# An antibody Fv against a DUF4087 domain-containing protein

The target was a DUF4087 domain-containing protein from Gammaproteobacteria.

Target sequence: ALPAYSAQKVERRCGWFENPTPANVTLTDRDGTWEIATQGGYQANGDWPQLKPDQWIRTNRNYGYSCGCMTATADSDINRLDNLTKAVARPLAACRSDPALTEPEHPLASMSSAKSV

Starting Fv, with its heavy (H:) and light (L:) chains each numbered sequentially: VH: EVQLQESGPSLVKPSQTLSLTCSVTGDSITNYGWSWIRKFPGNKLEYMGYIDINGNTNYHPSLKSRISITRDTSKNQHYLQLSSVTTEDTATYYCANPSYFYWGEGTLVTVSA VL: DIVLTQSPATLSVTPGDSVSLSCRASQSVSVLLHWYQQKSHESPRLLIKYATNRLSGIPSRFSGSGSGTDFTLSINSVETEDFGMYFCQQSYSEPSTFGGGTKLEIK

The two are predicted to dock like this:
């Protein structure tokens, strides 16, 4: 019996979708940072969000981060996502206005509004 | 449950090739990438390189001329070869899959005349 | 290569003390910074993934913080089983690299 992985469930998760370098991909939501892909290692199956120019921040050539939601099989024992579907980008403001989230650090990121409130 | 075990000679002479095997049980090695890490005397860790799910390799630049990582899916094993060793290659060698957080027990290899 | 500088090299503490271990990267690694514990005669054990994610089974006294270049592993109320080596690792850019380690030892 393999009870740890049999407890995986399909969930809708929203947060900062980050791809800072080739094959390194995460989603950070209020529950933490979830592995989607690691160089030389894990790579989730499924679909990536389609990004419009105003929906992402470039931090490294064609890599960067966006705000998004996706449906995925979540393994909370190792914080990993698989079987991504219905991945959609959201306006950056959707993540910036969420007090449970912290925008990834880079030169173009605005000051956190949590300091002001 | 995935388990990893390193095996190979514990003593290697300078200029020879160090050859180690990582035996994997509990899952197929084709489901993961695999890496080799070594720990020198004095607790310094070095990530040596990896072989990914598709069989493509990437090696630390300082080792690129001397290292080979390969696998045999029929035996569920992956291998490290490090040629032209010197006493500076004395270390404990680990196989690992860091994205799955599985590590072997490690095997000490001493390079000595 | 991205250099990770861990400080201090050694922390001598009494059980019950709280400590912070530093890892500084030579360039941004975003949140792709991981913390390992290695006790004598054991293999490394992953404690914290992606700077802040404590893995299942790791005691809650361990926590990680930081992003970019400055990262901290905190141990609240050190227990005797916590003594050993602590390493950070970046997976942001190839080759992956480790810090030089911090030894946590009994005072």
């Amino acid at each position: 019996a393999l009870p740890a992985y049999s407890a995986q469930k399909v969930e809708r998760r929203c947060g900062w979708f980050e791809n800072p370098t080739p094959a390194n991909v995460t989603l950070t939501d209020r529950d933490g940072t979830w592995e989607i892909a690691t160089q030389g290692g894990y790579q989730a199956n499924g679909d990536w969000p389609q990004l419009k120019p105003d929906q992402w921040i470039r931090t490294n050539r064609n890599y960067g981060y966006s705000c998004g939601c996706m449906t995925a099989t979540a393994d909370s024992d190792i914080n990993r996502l698989d079987n991504l579907t219905k991945a959609v980008a959201r306006p950056l403001a959707a993540c910036r206005s969420d007090p449970a989230l912290t925008e990834p650090e880079h030169p173009l990121a605005s000051m956190s509004s949590a300091k002001s409130v | 449950e995935v388990q990893l075990q390193e095996s190979g000679p514990s003593l290697v002479k300078p200029s020879q090739t160090l050859s180690l095997t990582c035996s994997v049980t509990g899952d197929s090695i084709t489901n993961y990438g695999w890496s080799w890490i070594r720990k020198f005397p004095g607790n310094k860790l070095e990530y040596m390189g990896y072989i990914d799910i598709n069989g493509n390799t990437n090696y630390h630049p300082s080792l690129k001329s001397r290292i080979s990582i390969t696998r045999d899916t029929s035996k569920n094993q992956h291998y490290l070869q490090l040629s032209s060793v010197t006493t500076e290659d004395t270390a404990t060698y680990y196989c690992a899959n860091p994205s799955y957080f599985y590590w072997g027990e490690g095997t000490l290899v001493t390079v000595s005349a | 290569d991205i250099v990770l500088t861990q400080s201090p090299a050694t922390l001598s503490v009494t059980p019950g003390d709280s400590v912070s271990l530093s890892c500084r990267a030579s360039q941004s690694v975003s949140v792709l910074l991981h913390w390992y514990q290695q006790k004598s005669h054991e293999s490394p054990r992953l404690l914290i993934k992606y700077a802040t994610n404590r893995l299942s089974g790791i005691p809650s006294r361990f926590s990680g913080s930081g992003s970019g270049t400055d990262f901290t592993l905190s141990i609240n109320s050190v227990e005797t089983e916590d003594f050993g080596m602590y390493f950070c690792q970046q997976s942001y850019s190839e080759p992956s690299t480790f810090g030089g380690g911090t030894k946590l030892e009994i005072k």

All structures and effects on binding described here were computed, and only experiments could confirm them.

## The light-chain loops and CDR-H2

Trial 1 made the mutation L:Tyr92Thr in CDR-L3, and predicted binding was weaker. A large aromatic side chain became a small, branched, polar one. Neither the starting design nor the mutant could be placed reliably on the target, so no contact explained the difference. The starting design remained the incumbent, the best design so far and the parent of the next trial.

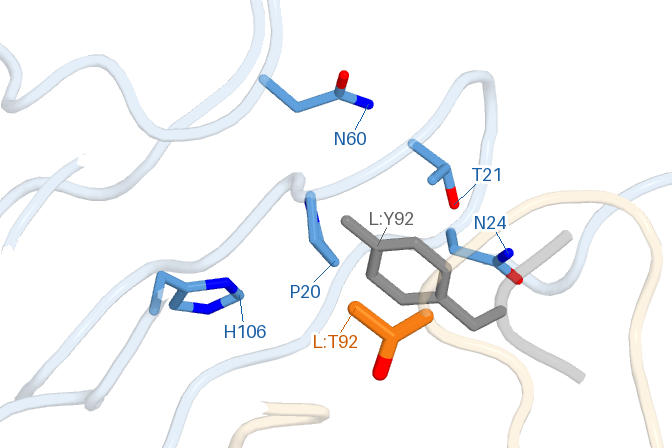
L:Tyr92Thr with target Pro20, Thr21, Asn24, Asn60 and His106, in the close-up colours of gray for the old side chain, orange for the new and blue for the target. Each close-up shows one of several predicted models, with close polar atoms joined by dashes; the description keeps to bonds found in a majority of the models.

Trial 2 combined H:Ile53Lys in CDR-H2 with L:Leu32Met in CDR-L1, and the pair was predicted to strengthen binding. The Fv now took up a well-defined position on the target, whose residues carry no prefix here. H:Lys53 lay against Gln43 and hydrogen-bonded to its backbone and to Asn45, while L:Met32 nestled among Glu18, Pro20, Asn24 and Thr26.

Lysine offers a hydrogen-bond donor that isoleucine lacks, and unbranched methionine can follow an uneven surface more easily than leucine. Either could have helped, but the trial did not separate them. Both were carried forward.

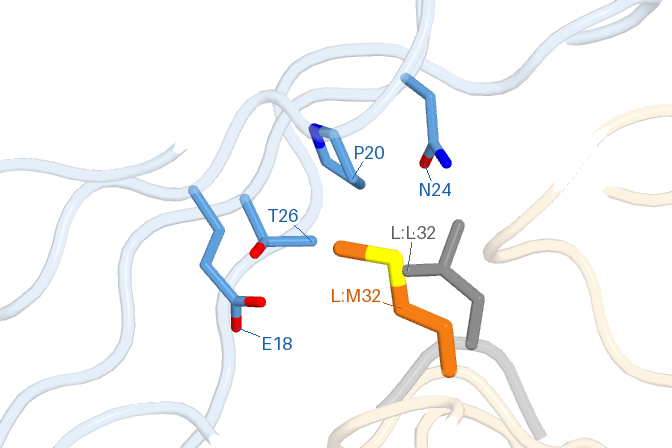
L:Leu32Met with target Glu18, Pro20, Asn24 and Thr26.

In trial 3, L:Pro95Ile in CDR-L3 gave a design expected to be a stronger binder. The proline had made no consistent contact, and the isoleucine only grazed Gln39, while H:Lys53 lost its packing against Gln43. These contacts did not explain the gain, although removing proline's ring may have let the loop settle more favorably. The mutation joined the incumbent.

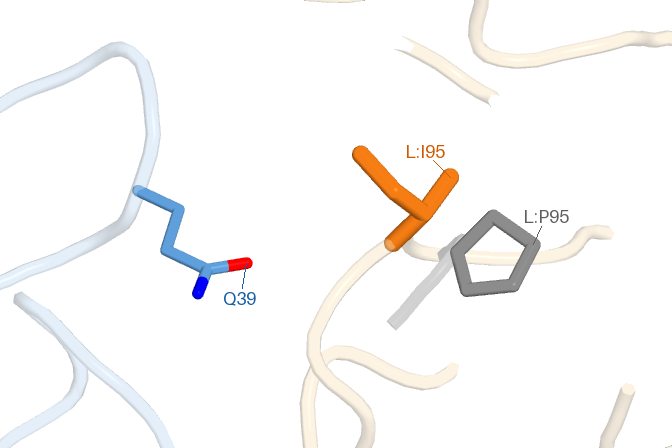
L:Pro95Ile with target Gln39.

## CDR-H1 and the light-chain contacts

Trial 4 paired H:Gly33Asn in CDR-H1 with L:Ser56His in CDR-L2, and predicted binding was much weaker. H:Gly33 had formed a main-chain hydrogen bond with the backbone of Gly41, in a target loop. The asparagine instead rested on Gly40 and bonded to the backbones of Gly40 and Gly41. Where L:Ser56 had only brushed Asp77, the histidine packed against it and added a bond between their backbones.

Elsewhere, H:Pro98 reached Gly41 and L:Tyr50 bonded to Thr38. However, H:Trp34 lost its backbone bond to Gly40, H:Tyr50 left Gln39, and H:Ser99 left Gly41. This rearranged grip on the loop may have been costly, though neither mutation could be blamed alone. Both were discarded.

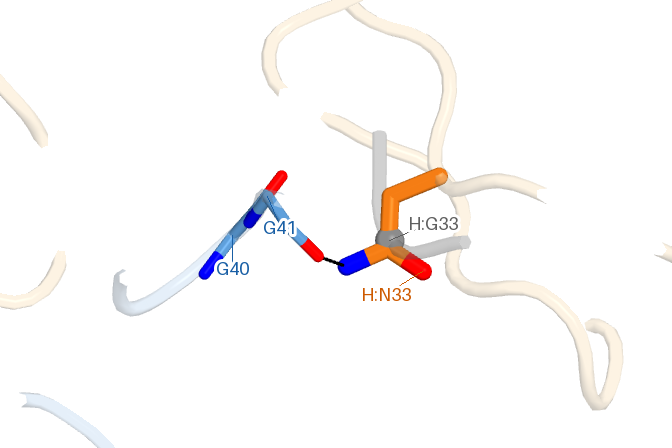
H:Gly33Asn with target Gly40 and Gly41.

Trial 5, H:Gly33Ile together with L:Ile95Glu, was predicted to weaken binding greatly. The incumbent's backbone bond to Gly41 and its glancing contact with Gln39 gave way to a complex with no dependable arrangement. A branched hydrophobic group may have suited the target's glycine-rich loop poorly, or the new charge in CDR-L3 may have interfered. The incumbent was retained.

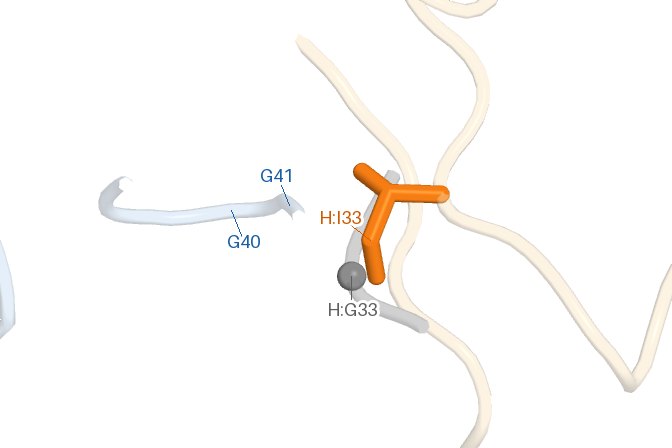
H:Gly33Ile with target Gly40 and Gly41.

With L:Ser30Arg in CDR-L1, trial 6 produced a design expected to be a weaker binder. Serine had hydrogen-bonded to Glu18, on a target strand. Arginine formed a salt bridge with that glutamate and lay against Pro20 and Pro104, and L:Tyr92 gained packing on Thr21. Meanwhile, L:Met32 lost contact with Glu18.

A salt bridge has to repay the cost of removing water from two charges and ordering a long side chain. Here it may not have done so, particularly with the neighboring methionine disturbed. The serine stayed.

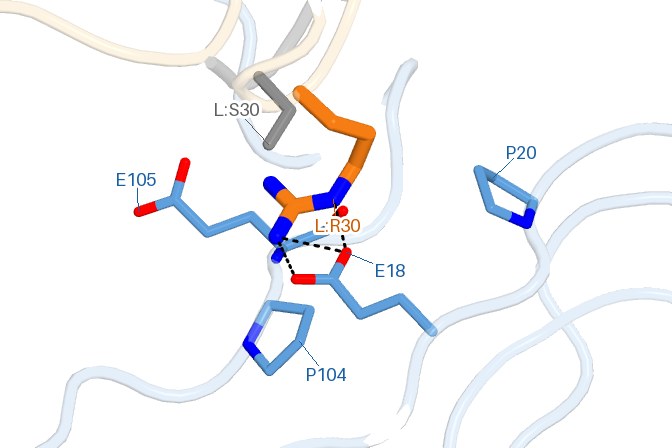
L:Ser30Arg with target Glu18, Pro20, Pro104 and Glu105.

Trial 7 introduced H:Gly33Phe and L:Ser30Lys, and predicted binding became far weaker. The original residues had hydrogen-bonded to Gly41 and Glu18 respectively, but the mutant's placement was too uncertain for new contacts to be assigned. Both substitutions put a large side chain where a small residue had met the target directly, so either might have spoiled the fit. Neither was kept.

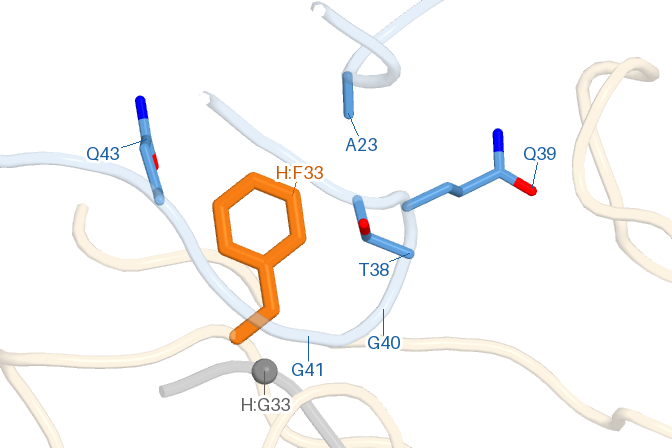
H:Gly33Phe with target Ala23, Thr38, Gln39, Gly40, Gly41 and Gln43.

## Across the heavy-chain loops

Trial 8 tested H:Tyr100Phe in CDR-H3 and left predicted binding essentially unchanged. Tyrosine had leaned on Arg80, whereas phenylalanine, lacking the hydroxyl, found no lasting partner. Nearby, H:Pro98 gained contact with Tyr42, and H:Ser99 exchanged its packing on Gly41 for a hydrogen bond to Thr38. The gains and losses may have roughly balanced, and the incumbent kept its tyrosine.

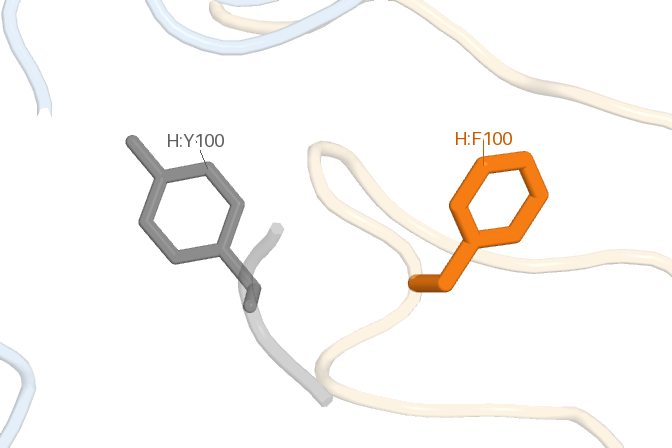
H:Tyr100Phe, with the old binder overlaid on the new pose and no target residue near enough to draw.

In trial 9, H:Gly33Tyr alone was predicted to weaken binding severely. The tyrosine rested against Gly40, but the backbone bond from this position to Gly41 disappeared, as did the one between H:Trp34 and Gly40. This time the loss could be assigned to position 33. The rigid ring probably held the two main chains apart, and its own packing seemed a poor replacement. The incumbent did not change.

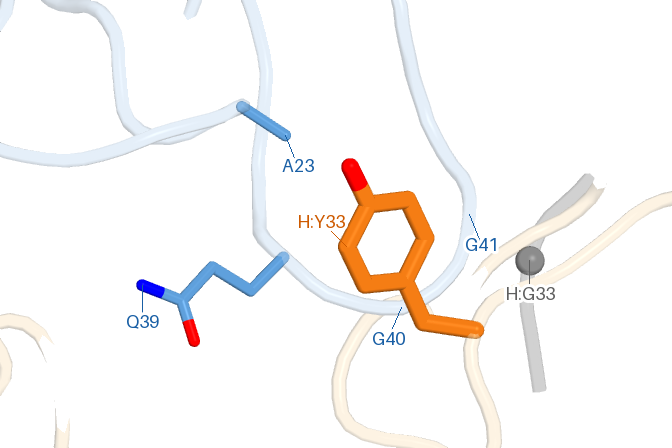
H:Gly33Tyr with target Ala23, Gln39, Gly40 and Gly41.

Trial 10 placed H:Asn58Tyr in CDR-H2, and the design was expected to bind about as well as the incumbent. Asparagine had had no regular partner, while tyrosine reached Pro22. H:Lys53 also picked up packing and hydrogen bonds with Gln43. Aromatic rings often sit well against proline, but the added contacts brought no clear predicted benefit, and the mutation was not carried forward.

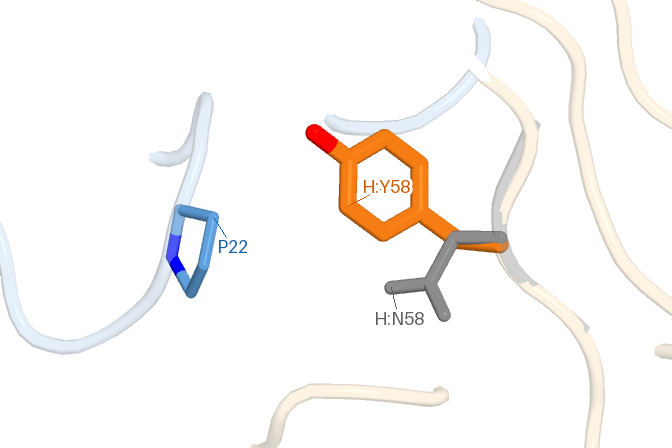
H:Asn58Tyr with target Pro22.

After H:Gly33Arg in trial 11, predicted binding was much weaker. Glycine's backbone pairing with Gly41 could no longer be assessed, because the Fv had no trustworthy position on the target. Arginine's large, charged end may have been hard to accommodate against the uncharged stretch around Gly40 and Gly41. Glycine was retained.

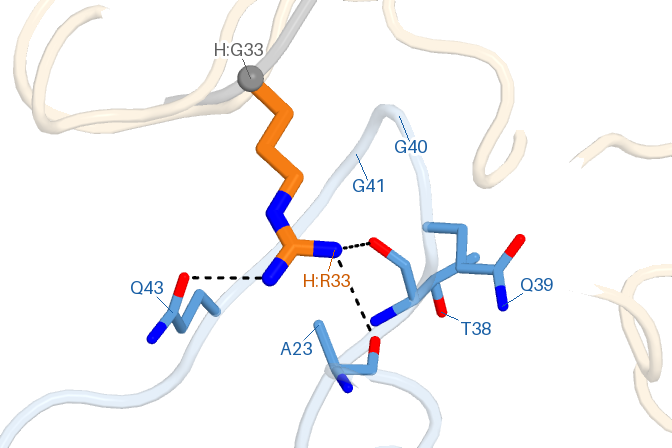
H:Gly33Arg with target Ala23, Thr38, Gln39, Gly40, Gly41 and Gln43.

## The CDR3 loops and neighboring CDR-H1

Trial 12 made L:Tyr92Phe in CDR-L3, which was predicted to strengthen binding. Phenylalanine preserved the tyrosine's packing on Pro20 and its main-chain hydrogen bond to Thr21, and it also reached His106 and Pro107. Further away, L:Glu94 formed a salt bridge with Arg61, H:Phe101 met Ile78, and H:Lys53 again lay against Gln43.

Without the hydroxyl, the ring may have fitted better among the two prolines and the histidine. Together with the threonine result, obtained in an earlier background, this suggested that the ring was the useful part of the tyrosine. The mutant became the incumbent.

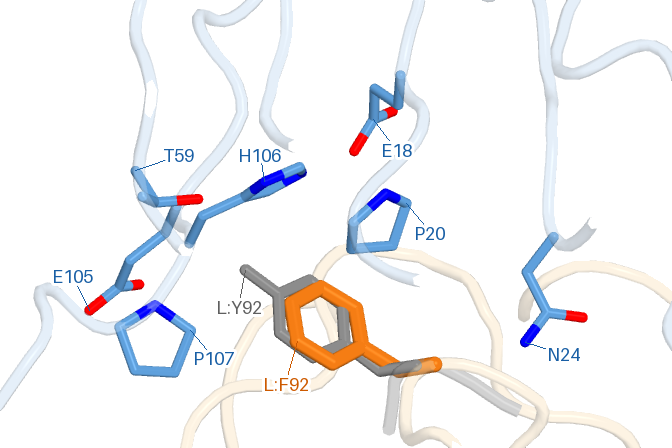
L:Tyr92Phe with target residues including Pro20, His106 and Pro107.

Trial 13, H:Phe101Asn in CDR-H3, yielded a design expected to be a stronger binder. The phenylalanine's contact with Ile78 vanished, and asparagine made no persistent contact of its own. Packing was also lost between H:Tyr32 and Tyr42, L:Lys49 and Glu35, and L:Ser56 and Asp77.

In exchange, hydrogen bonds appeared from H:Lys53 to Asn45, from H:Asn97 to the Gly41 backbone, and from L:Tyr50 to Thr38. The benefit therefore seemed indirect, perhaps because a smaller residue let both chains shift toward better polar contacts. The mutation was kept.

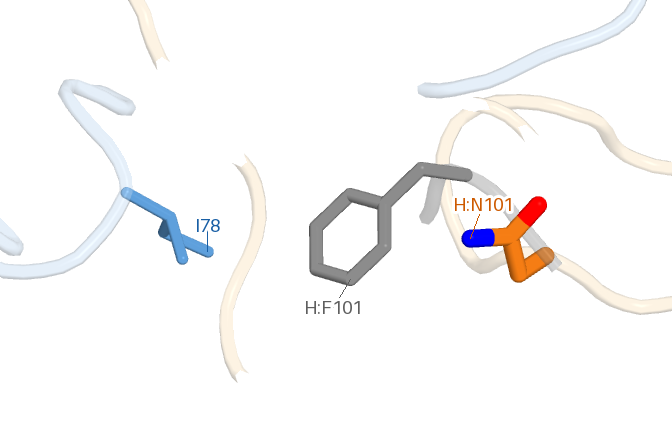
H:Phe101Asn with target Ile78.

In trial 14, H:Pro98Gly in CDR-H3 was predicted to weaken binding sharply. Proline had only skimmed Gly40, yet without it the complex could not be modelled with confidence. So slight a contact hardly explained the loss. Because proline restricts the backbone and glycine frees it, H:Pro98 more likely served to hold its neighbors in position against the target. The incumbent stood.

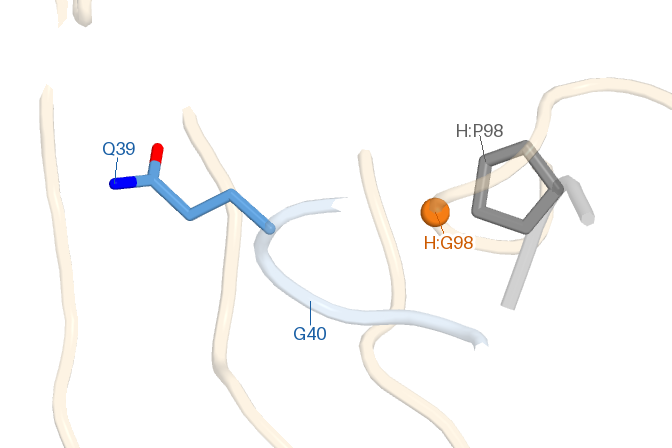
H:Pro98Gly with target Gln39 and Gly40.

Trial 15 introduced H:Gly33Gln, and predicted binding stayed about the same. In place of glycine's main-chain bond, glutamine hydrogen-bonded to the backbones of Thr38 and Gly41 and lay against Gly40. The framework residue L:Lys49 gained packing on Glu35 and a bond to Thr38, while losing both its bond to the Ile78 backbone and its proximity to the like-charged Arg80. H:Lys53 lost its bond to Asn45.

Position 33 could thus accept a side chain. Glutamine is neutral, flexible and longer than asparagine, which may have let it reach the target backbone with little strain. It was also tested in a later incumbent than the other replacements, so the background may have contributed. With no clear gain, glycine stayed.

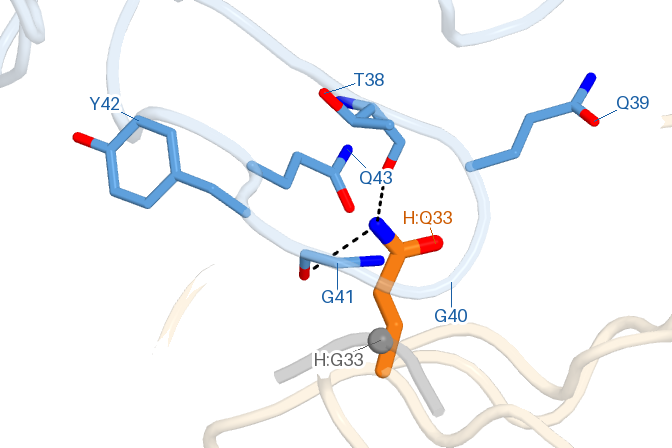
H:Gly33Gln with target Thr38, Gln39, Gly40, Gly41, Tyr42 and Gln43.

## The whole interface

The best design was the one from trial 13, carrying H:Ile53Lys, H:Phe101Asn, L:Leu32Met, L:Tyr92Phe and L:Pro95Ile. Its interface was modelled with confidence, and its predicted binding was far stronger than that of the starting Fv.

Final Fv: VH: EVQLQESGPSLVKPSQTLSLTCSVTGDSITNYGWSWIRKFPGNKLEYMGYIDKNGNTNYHPSLKSRISITRDTSKNQHYLQLSSVTTEDTATYYCANPSYNYWGEGTLVTVSA VL: DIVLTQSPATLSVTPGDSVSLSCRASQSVSVMLHWYQQKSHESPRLLIKYATNRLSGIPSRFSGSGSGTDFTLSINSVETEDFGMYFCQQSFSEISTFGGGTKLEIK

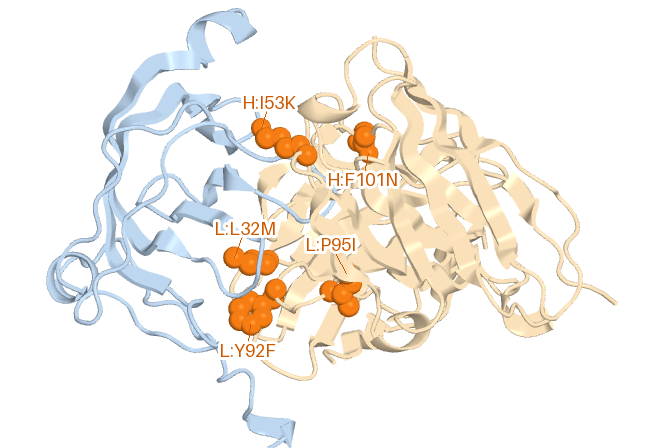
The final complex, with the target in pale blue, the binder in pale orange and the side chains that differ from the start as orange spheres.

Along the target loop from Thr38 to Asn45, the predictions favored close approach and hydrogen bonds to the backbone. H:Gly33, H:Ser35, H:Tyr47, H:Asn97 and H:Ser99 supplied such bonds, while the ring of H:Tyr50 covered Gln39 and Gly40. A long donor at H:53 reached Gln43 and Asn45, although lysine was only tested together with L:Met32. Proline at H:98, asparagine at H:101 and isoleucine at L:95 were preferred despite little direct contact, probably for their effects on loop shape.

Around Glu18, Pro20 and Pro107, the favored design offered a small hydrogen-bonding residue at L:30, a flexible hydrophobic one at L:32 and an aromatic ring without a hydroxyl at L:92. Complementary charges joined L:Glu94 to Arg61 and L:Lys49 to Glu35, and L:Tyr50 lay across the target's strands, though none of these three was tested by mutation.

The predictions argued against aromatic or arginine side chains at H:33, where only glutamine proved a tolerable replacement and asparagine and isoleucine fared badly in paired mutations. They also disfavored glycine at H:98, threonine at L:92 and long cationic side chains at L:30. Overall, they favored preserving the close fit against Gly40 and Gly41 over adding contacts with larger side chains.